# Fitting a minibinder to a diphthamide synthase domain

The surface this binder covers is a patchwork of helices, strands and loops. It offers tryptophans to lean against, a hydrophobic stretch along the strands, and a scattering of arginines and acidic side chains. It belongs to a diphthamide synthase domain-containing protein from Actinomycetota, and the binder is a mostly helical protein of 81 residues.

Target sequence: MPDGDEDNRPIYCSWSGGKDSALALHHAIQGGARLELLVTMLTEGGVRSRSHGLRRELLETQARAIGAPIAFAATTWDDYEEALTGELVEAGRRGLRTGVFGDIDIESHREWVERVAAAAGTEAVHPLWQRDRAELMREVLALGFRAVLVAVRDGVLPSSLLGETIDAAMLGEFERAGVDLAGENGEFHTCVVDGPIFSAPVEVEPGEVILRDGVWFIDLVPRDLVPRGD

Starting binder: MKIKIKSMGEDYKTYKRLKKLIREGDRENIAELLVDYGFVKPEDADDLDDSEFNKLVNKFMGFYQKFFIFDEETEDLLDNQ

Structure prediction before any mutation:
Amino acid sequence: MPDGDEDNRPIYCSWSGGKDSALALHHAIQGGARLELLVTMLTEGGVRSRSHGLRRELLETQARAIGAPIAFAATTWDDYEEALTGELVEAGRRGLRTGVFGDIDIESHREWVERVAAAAGTEAVHPLWQRDRAELMREVLALGFRAVLVAVRDGVLPSSLLGETIDAAMLGEFERAGVDLAGENGEFHTCVVDGPIFSAPVEVEPGEVILRDGVWFIDLVPRDLVPRGD
Amino acid sequence: MKIKIKSMGEDYKTYKRLKKLIREGDRENIAELLVDYGFVKPEDADDLDDSEFNKLVNKFMGFYQKFFIFDEETEDLLDNQ
Repeated sequence: MPDGDEDNRPIYCSWSGGKDSALALHHAIQGGARLELLVTMLTEGGVRSRSHGLRRELLETQARAIGAPIAFAATTWDDYEEALTGELVEAGRRGLRTGVFGDIDIESHREWVERVAAAAGTEAVHPLWQRDRAELMREVLALGFRAVLVAVRDGVLPSSLLGETIDAAMLGEFERAGVDLAGENGEFHTCVVDGPIFSAPVEVEPGEVILRDGVWFIDLVPRDLVPRGD
Repeated sequence: MKIKIKSMGEDYKTYKRLKKLIREGDRENIAELLVDYGFVKPEDADDLDDSEFNKLVNKFMGFYQKFFIFDEETEDLLDNQ
């Protein structure tokens, strides 16, 4: 038996609401960590996540389903690093000296994350670091994560995929089209609405679809949690 | 290929400039950014064929669109009627 019952290390998780942070968090929990706090950066108006455009209420619903509090920092891009550092300093003051991040293989972003975490007196860990992208996507599906497409690049993926859940057939379409299966080249972004870290699925309704700067976005409107039918 | 992150604010400004240059079709200035960020050597930049040029631009844009894709203007479009 692994020594996991003695390694109840408290962590925070940088939470995008998407598949990468969800899978990274899953691995940290499987390794014995105890999730104490999700951290999400919002746009300056405080209503949507800065990286994925997810409604604050949707992120709050995800946090309830995961069973952890969520801290938000609203910021501009100019002030982003200061705002994030401030949230991580506060997490560290609460005793959360390890942070989980969903970085896979973009070295300069990992280095930046490590600098920010270190400046806040915390250590960044990257459970997905240098894992094969296709392997990670197979794992997302095999673990039962439901990752809904919320953004796709125009001319790379059709906007008709917005609001749909990634499945094996869709990954086959990505492969045939030469699209990175994990979306690491910015081809798509996801919102996870169910999986092993969730106590109940998050119900969402599709909202408006827009095109901005070559990217199609769909608004996902949260509904309350749906109890599992057992 | 190693993309340098300086700060989120400075890299966001570069993203905005890159979007503008792409919209304008300004291949020469895009190539200058590709060189500055280490996507191609200076001696090779003028000889890129269209396919290789587009692949490098797509990689550069994808880096930014992984991290900087959602902004206040996009938020306004989603939140407005």

All the structures and outcomes here are model predictions, not laboratory measurements. Each mutant is made from the running best and compared with it. Residues belong to the binder unless identified as the target's.

## Helix 5 and its flanking loops

What does L78E do to target engagement? It probably weakens it. In helix 5, L78 rests against the target's R48 and I210, whereas glutamate finds no stable partner. Nearby, E75 loses its hold on target T43. An acid near arginine may look attractive, but this spot seems to need nonpolar bulk.

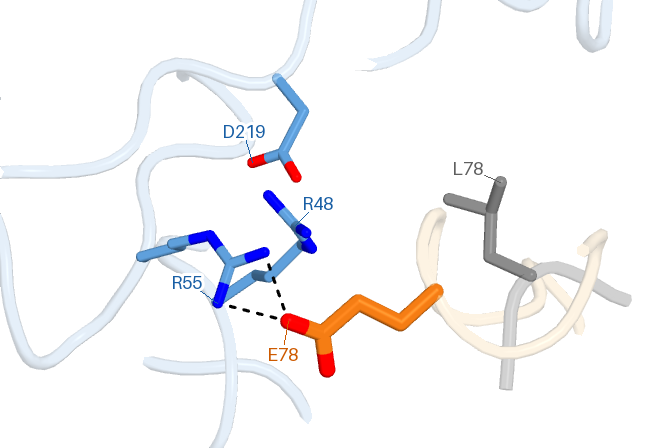
L78E near target R48, R55 and D219, with the old binder laid onto the new pose, the old side chain gray, the new one orange and target residues blue. Here and below, any dashes link polar atoms that lie close in one sampled model; the discussion ignores those that don't recur across predictions.

If a mutant with D71L, E72R and Q81F were built, would it beat the running best? Probably not; it is predicted to fall short. E72R puts a positive charge where a salt bridge to target R50 used to be, which could outweigh removing D71's charge from beside target D213. The tail's Q81 only grazes target E208 to begin with. The mutant cannot be placed reliably, so any explanation is tentative.

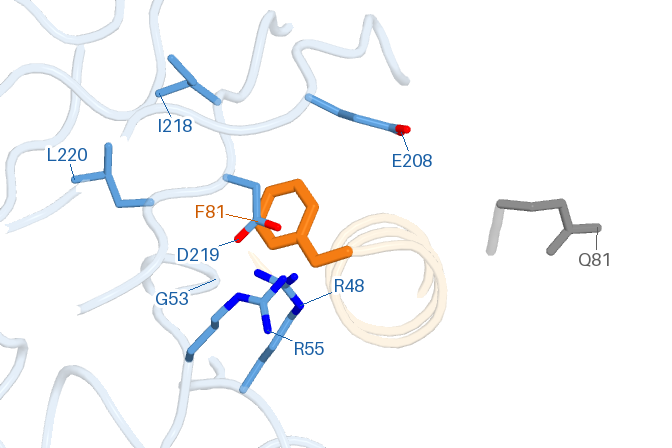
Q81F, with the mutant laid onto the earlier design's pose, near target R48, E208, I218 and D219.

## Helices 1, 4 and 5

Would you expect G9I to help the binder engage? No, predicted engagement seems unaffected. G9, in helix 1, makes a backbone hydrogen bond to target W77, while isoleucine merely brushes target D78. F70 picks up a backbone hydrogen bond to that same tryptophan, perhaps compensating. The swap is not kept.

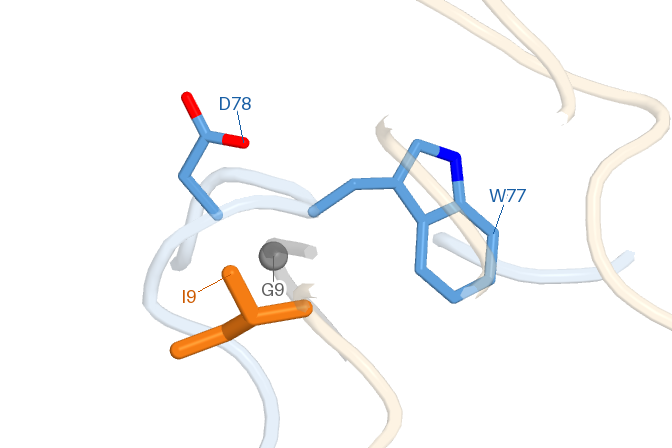
G9I beside target W77 and D78.

Do G62T and T74K make the binder less effective? No, it should be about equally effective. In helix 4, T62 turns a glancing contact with target N185 into a firmer one. In helix 5, K74 keeps threonine's contacts with target R212 and F217, reaches target I210 and forms a salt bridge with target D213. Losses at I5, K19 and Q65 may offset these gains, and the starting design stays.

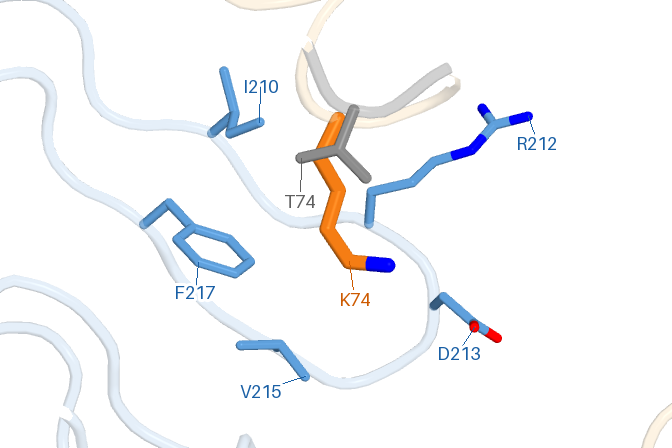
T74K among target I210, R212, D213, V215 and F217.

What is the verdict on N58E with L78K: tighter, looser or the same? Looser, by prediction. In helix 4, E58 gains a backbone hydrogen bond with target R153, which asparagine only skims. But K78 gives up leucine's contacts, and the pose shifts. Given L78E, position 78 is the likelier cause, though the swaps are not separated.

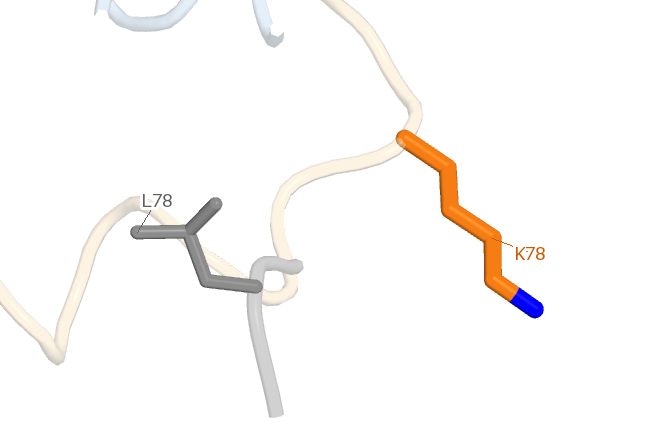
L78K, with the old binder laid onto the new pose and no target residue close enough to draw.

Frankly, is N58D bad news for binding? No, it is good news: predicted binding rises. Aspartate is about the size of asparagine, but its charge turns a faint contact with target R153 into a salt bridge, the likely source of the gain. K66 also adds a backbone hydrogen bond to target H189. This mutant becomes the running best.

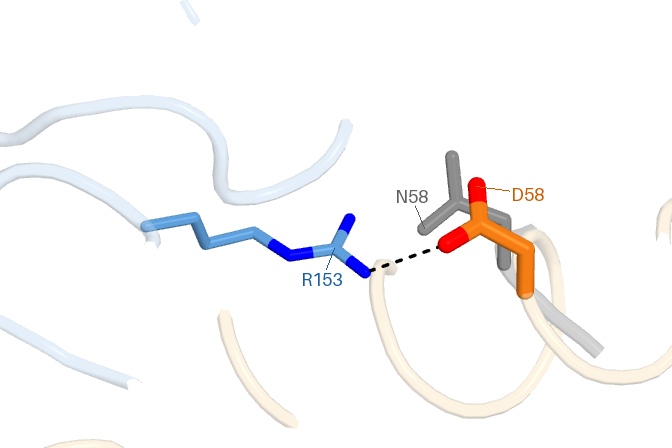
N58D beside target R153.

With D58 in place, what does L78E do to engagement? It probably makes it much weaker. Leucine's contacts with target R48 and I210 disappear again, and E73 loses its salt bridge to target R212. The gain in helix 4 apparently cannot cover for a loosened helix 5.

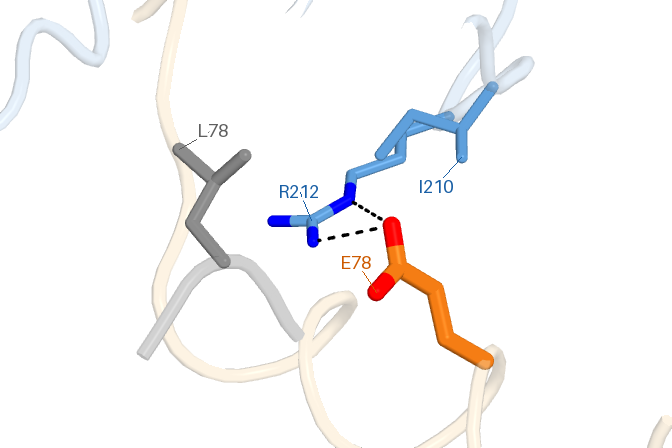
L78E near target I210 and R212, with the old binder laid onto the new pose.

## The N-terminal segment and the target's tryptophans

Would a mutant carrying I5F, S7G and D79N beat the running best? Most likely, yes. In the opening loop, F5 keeps isoleucine's contacts with target S108, H109 and W112 and adds a backbone hydrogen bond to the serine. An aromatic ring plausibly suits those ringed neighbors. G7, like the serine it replaces, hardly reaches the target, while N79 trades a salt bridge with target R48 for a hydrogen bond. No swap can be credited alone, and all three are carried forward.

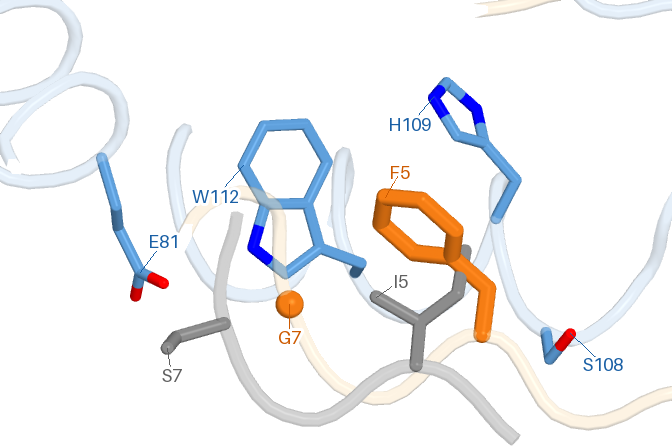
I5F and S7G near target E81, S108, H109 and W112.

Should F5I, A31V and I69V help engagement? No, they are expected to hinder it. Returning to I5 preserves the side-chain contacts but drops the backbone hydrogen bond to target S108. In the loop after helix 4, the smaller V69 still meets target H189, V215 and F217, and position 31 in helix 2 has no lasting contact either way. The result fits a preference for F5 without proving it.

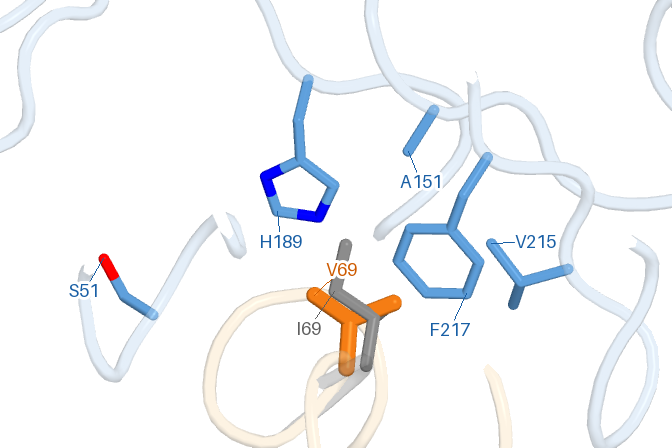
I69V among target S51, A151, H189, V215 and F217.

Does M8E make the binder less effective? Yes, the prediction is weaker binding. M8, in helix 1, nestles among target W77, Y80 and W112. Glutamate loses the contact with target W77, and neighboring K2 and I3 lose polar contacts. This aromatic cluster probably suits flexible, greasy methionine better than a charge.

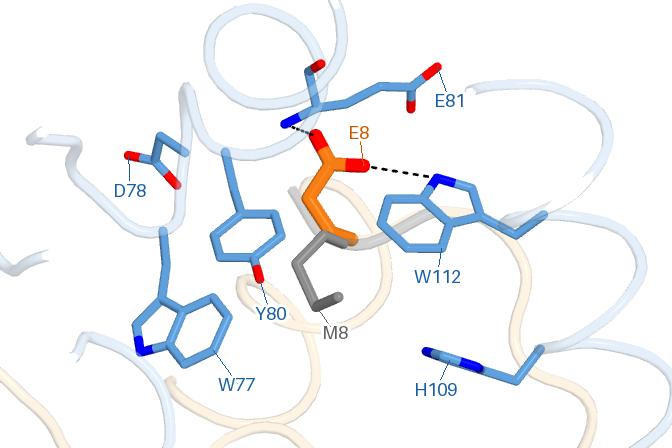
M8E near target W77, Y80, E81 and W112.

## Along the target's strands and nearby patches

Is binding tighter, looser or the same with T74D, L78F and N79D? About the same, as modelled. F78 keeps leucine's partners and spreads onto target E208, F217, I218 and D219. Meanwhile, D74 exchanges threonine's packing for a salt bridge with target R212, E73 loses its own bridge to that arginine, and D79 lets go of target R48. Gains and losses may cancel, and none of the swaps is kept.

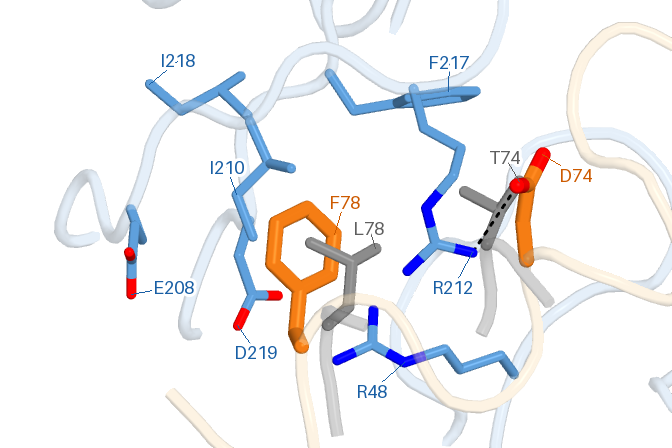
L78F and T74D near target R48, E208, I210, R212 and F217.

Are V57S and L77V bad news? No, predicted binding improves. Position 57, in helix 4, makes no consistent target contact before or after. In helix 5, V77 still touches target I210 but lacks leucine's contact with target R212. The contacts do not explain the gain. Both swaps join the running best.

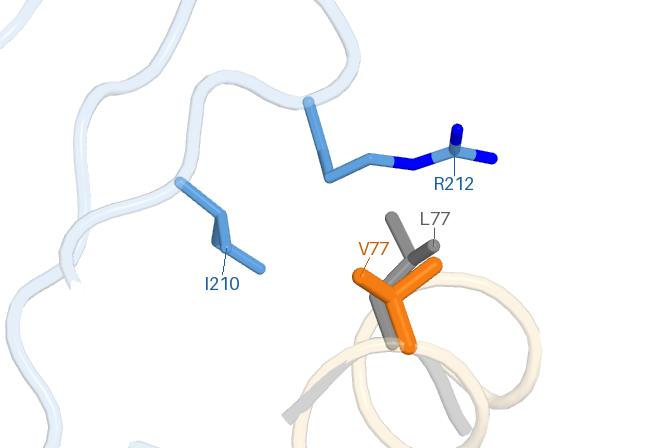
L77V beside target I210 and R212.

What follows for engagement from D11N, Q65Y and N79D? Probably no change. In helix 4, Y65 gives up glutamine's hydrogen bond to target R153, but reaches target G186 and V215 and bonds to the backbone of target D213. D79 restores the salt bridge to target R48, and position 11 in helix 1 stays out of the interface. F70 loses its backbone hydrogen bonds, possibly balancing the gains. The running best stands.

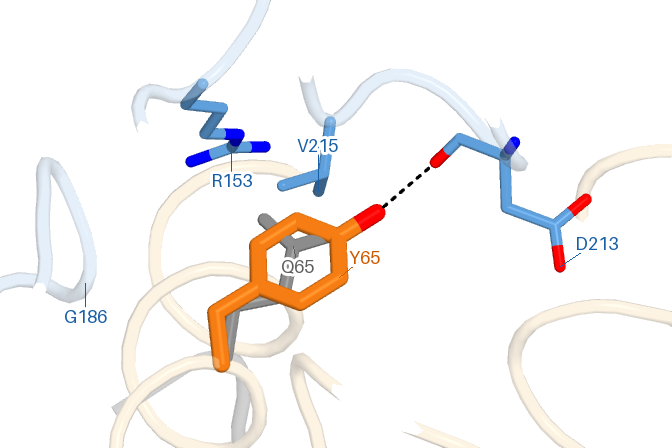
Q65Y among target R153, G186, D213 and V215.

If K2H, F5N and V77T were built in together, would they beat the running best? Probably not; the mutant is predicted to fall far short. N5 retains only target W112, losing phenylalanine's hold on target S108 and H109, and the salt bridge from D58 to target R153 also goes. Position 2 remains marginal, and T77 still meets target I210. That makes F5N the leading suspect, although it is not tested alone.

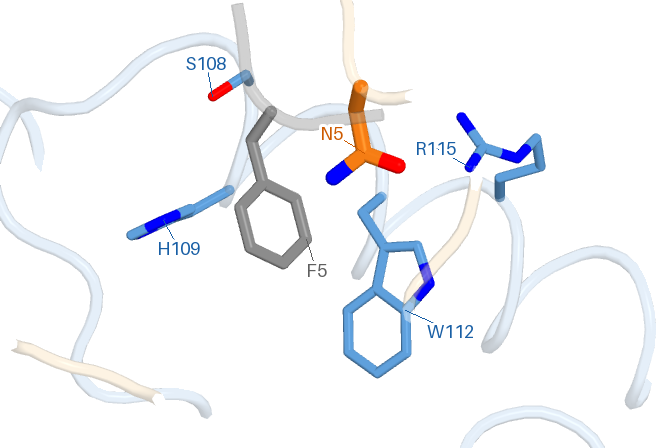
F5N near target S108, H109, W112 and R115.

## Around the loop between helices 4 and 5

Would you expect I69P and N79D to help? No, modelled engagement seems unaffected. Proline keeps isoleucine's contacts with target H189 and F217 and adds target S51, suggesting that a compact nonpolar ring fits this loop. D79 regains its salt bridge to target R48, while F70 loses its backbone hydrogen bonds. Neither swap is carried forward.

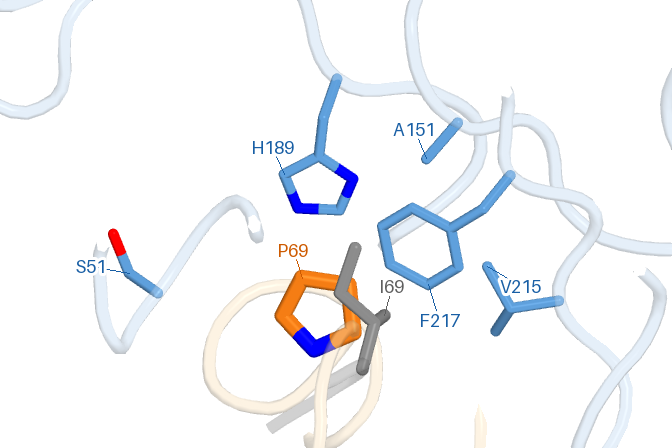
I69P among target S51, A151, H189, V215 and F217.

Do K66L and T74E leave the binder less effective? Yes, it is predicted to bind less well. In helix 4, K66 lies against target I106 and forms a salt bridge with target E184. Leucine instead settles near target R153, F188, H189 and V215. E74 loses threonine's contacts with target R212 and F217, and E72 loses its bridge to target R50. Either swap could be responsible, and both are dropped.

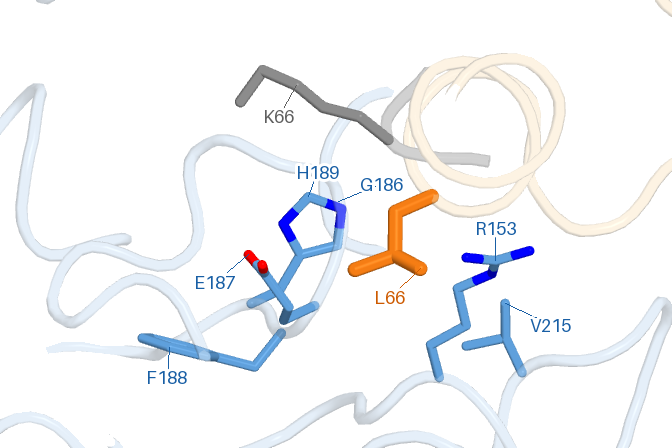
K66L near target R153, G186, F188, H189 and V215, with the old binder laid onto the new pose.

## The whole interface

The best design overall carries I5F, S7G, V57S, N58D, L77V and D79N. It is predicted to bind far better than the starting design, and its interface is modelled with confidence.

Final binder: MKIKFKGMGEDYKTYKRLKKLIREGDRENIAELLVDYGFVKPEDADDLDDSEFNKLSDKFMGFYQKFFIFDEETEDVLNNQ

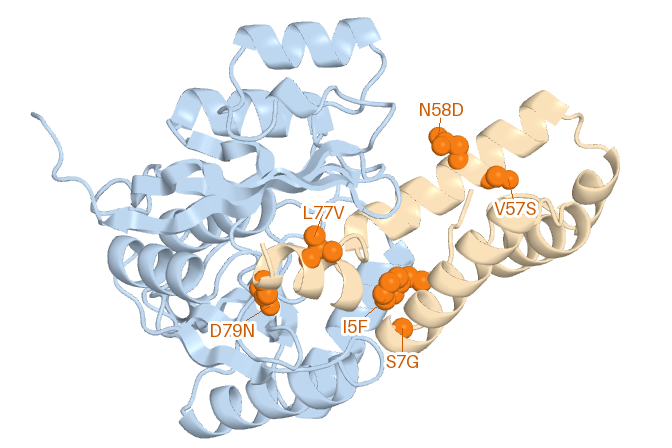
The final complex, with the target pale blue, the binder pale orange and the side chains that differ from the start shown as orange spheres.

The predictions favor hydrophobic anchors near both ends of the binder. Near the N terminus, that means methionine at position 8 among target W77, Y80 and W112, and probably phenylalanine at 5 against target S108, H109 and W112. Near the C terminus, it means leucine at 78 against target R48 and I210, with phenylalanine tolerated in combination with other swaps.

Between these anchors, the clearest preference is for aspartate at 58, facing target R153. The favored design also pairs K66, E72 and E73 with target E184, R50 and R212, respectively. F70 is never varied, but sits among target T43, R48, H52 and F217. Position 69 appears to accept isoleucine or proline, and 79 either asparagine or aspartate.

The predictions argue against a charge at 78 or an acid at 8 and, less directly, against a small polar residue at 5 or a reversed charge at 72. They favor keeping the nonpolar anchors covered and placing charges where a partner is already within reach.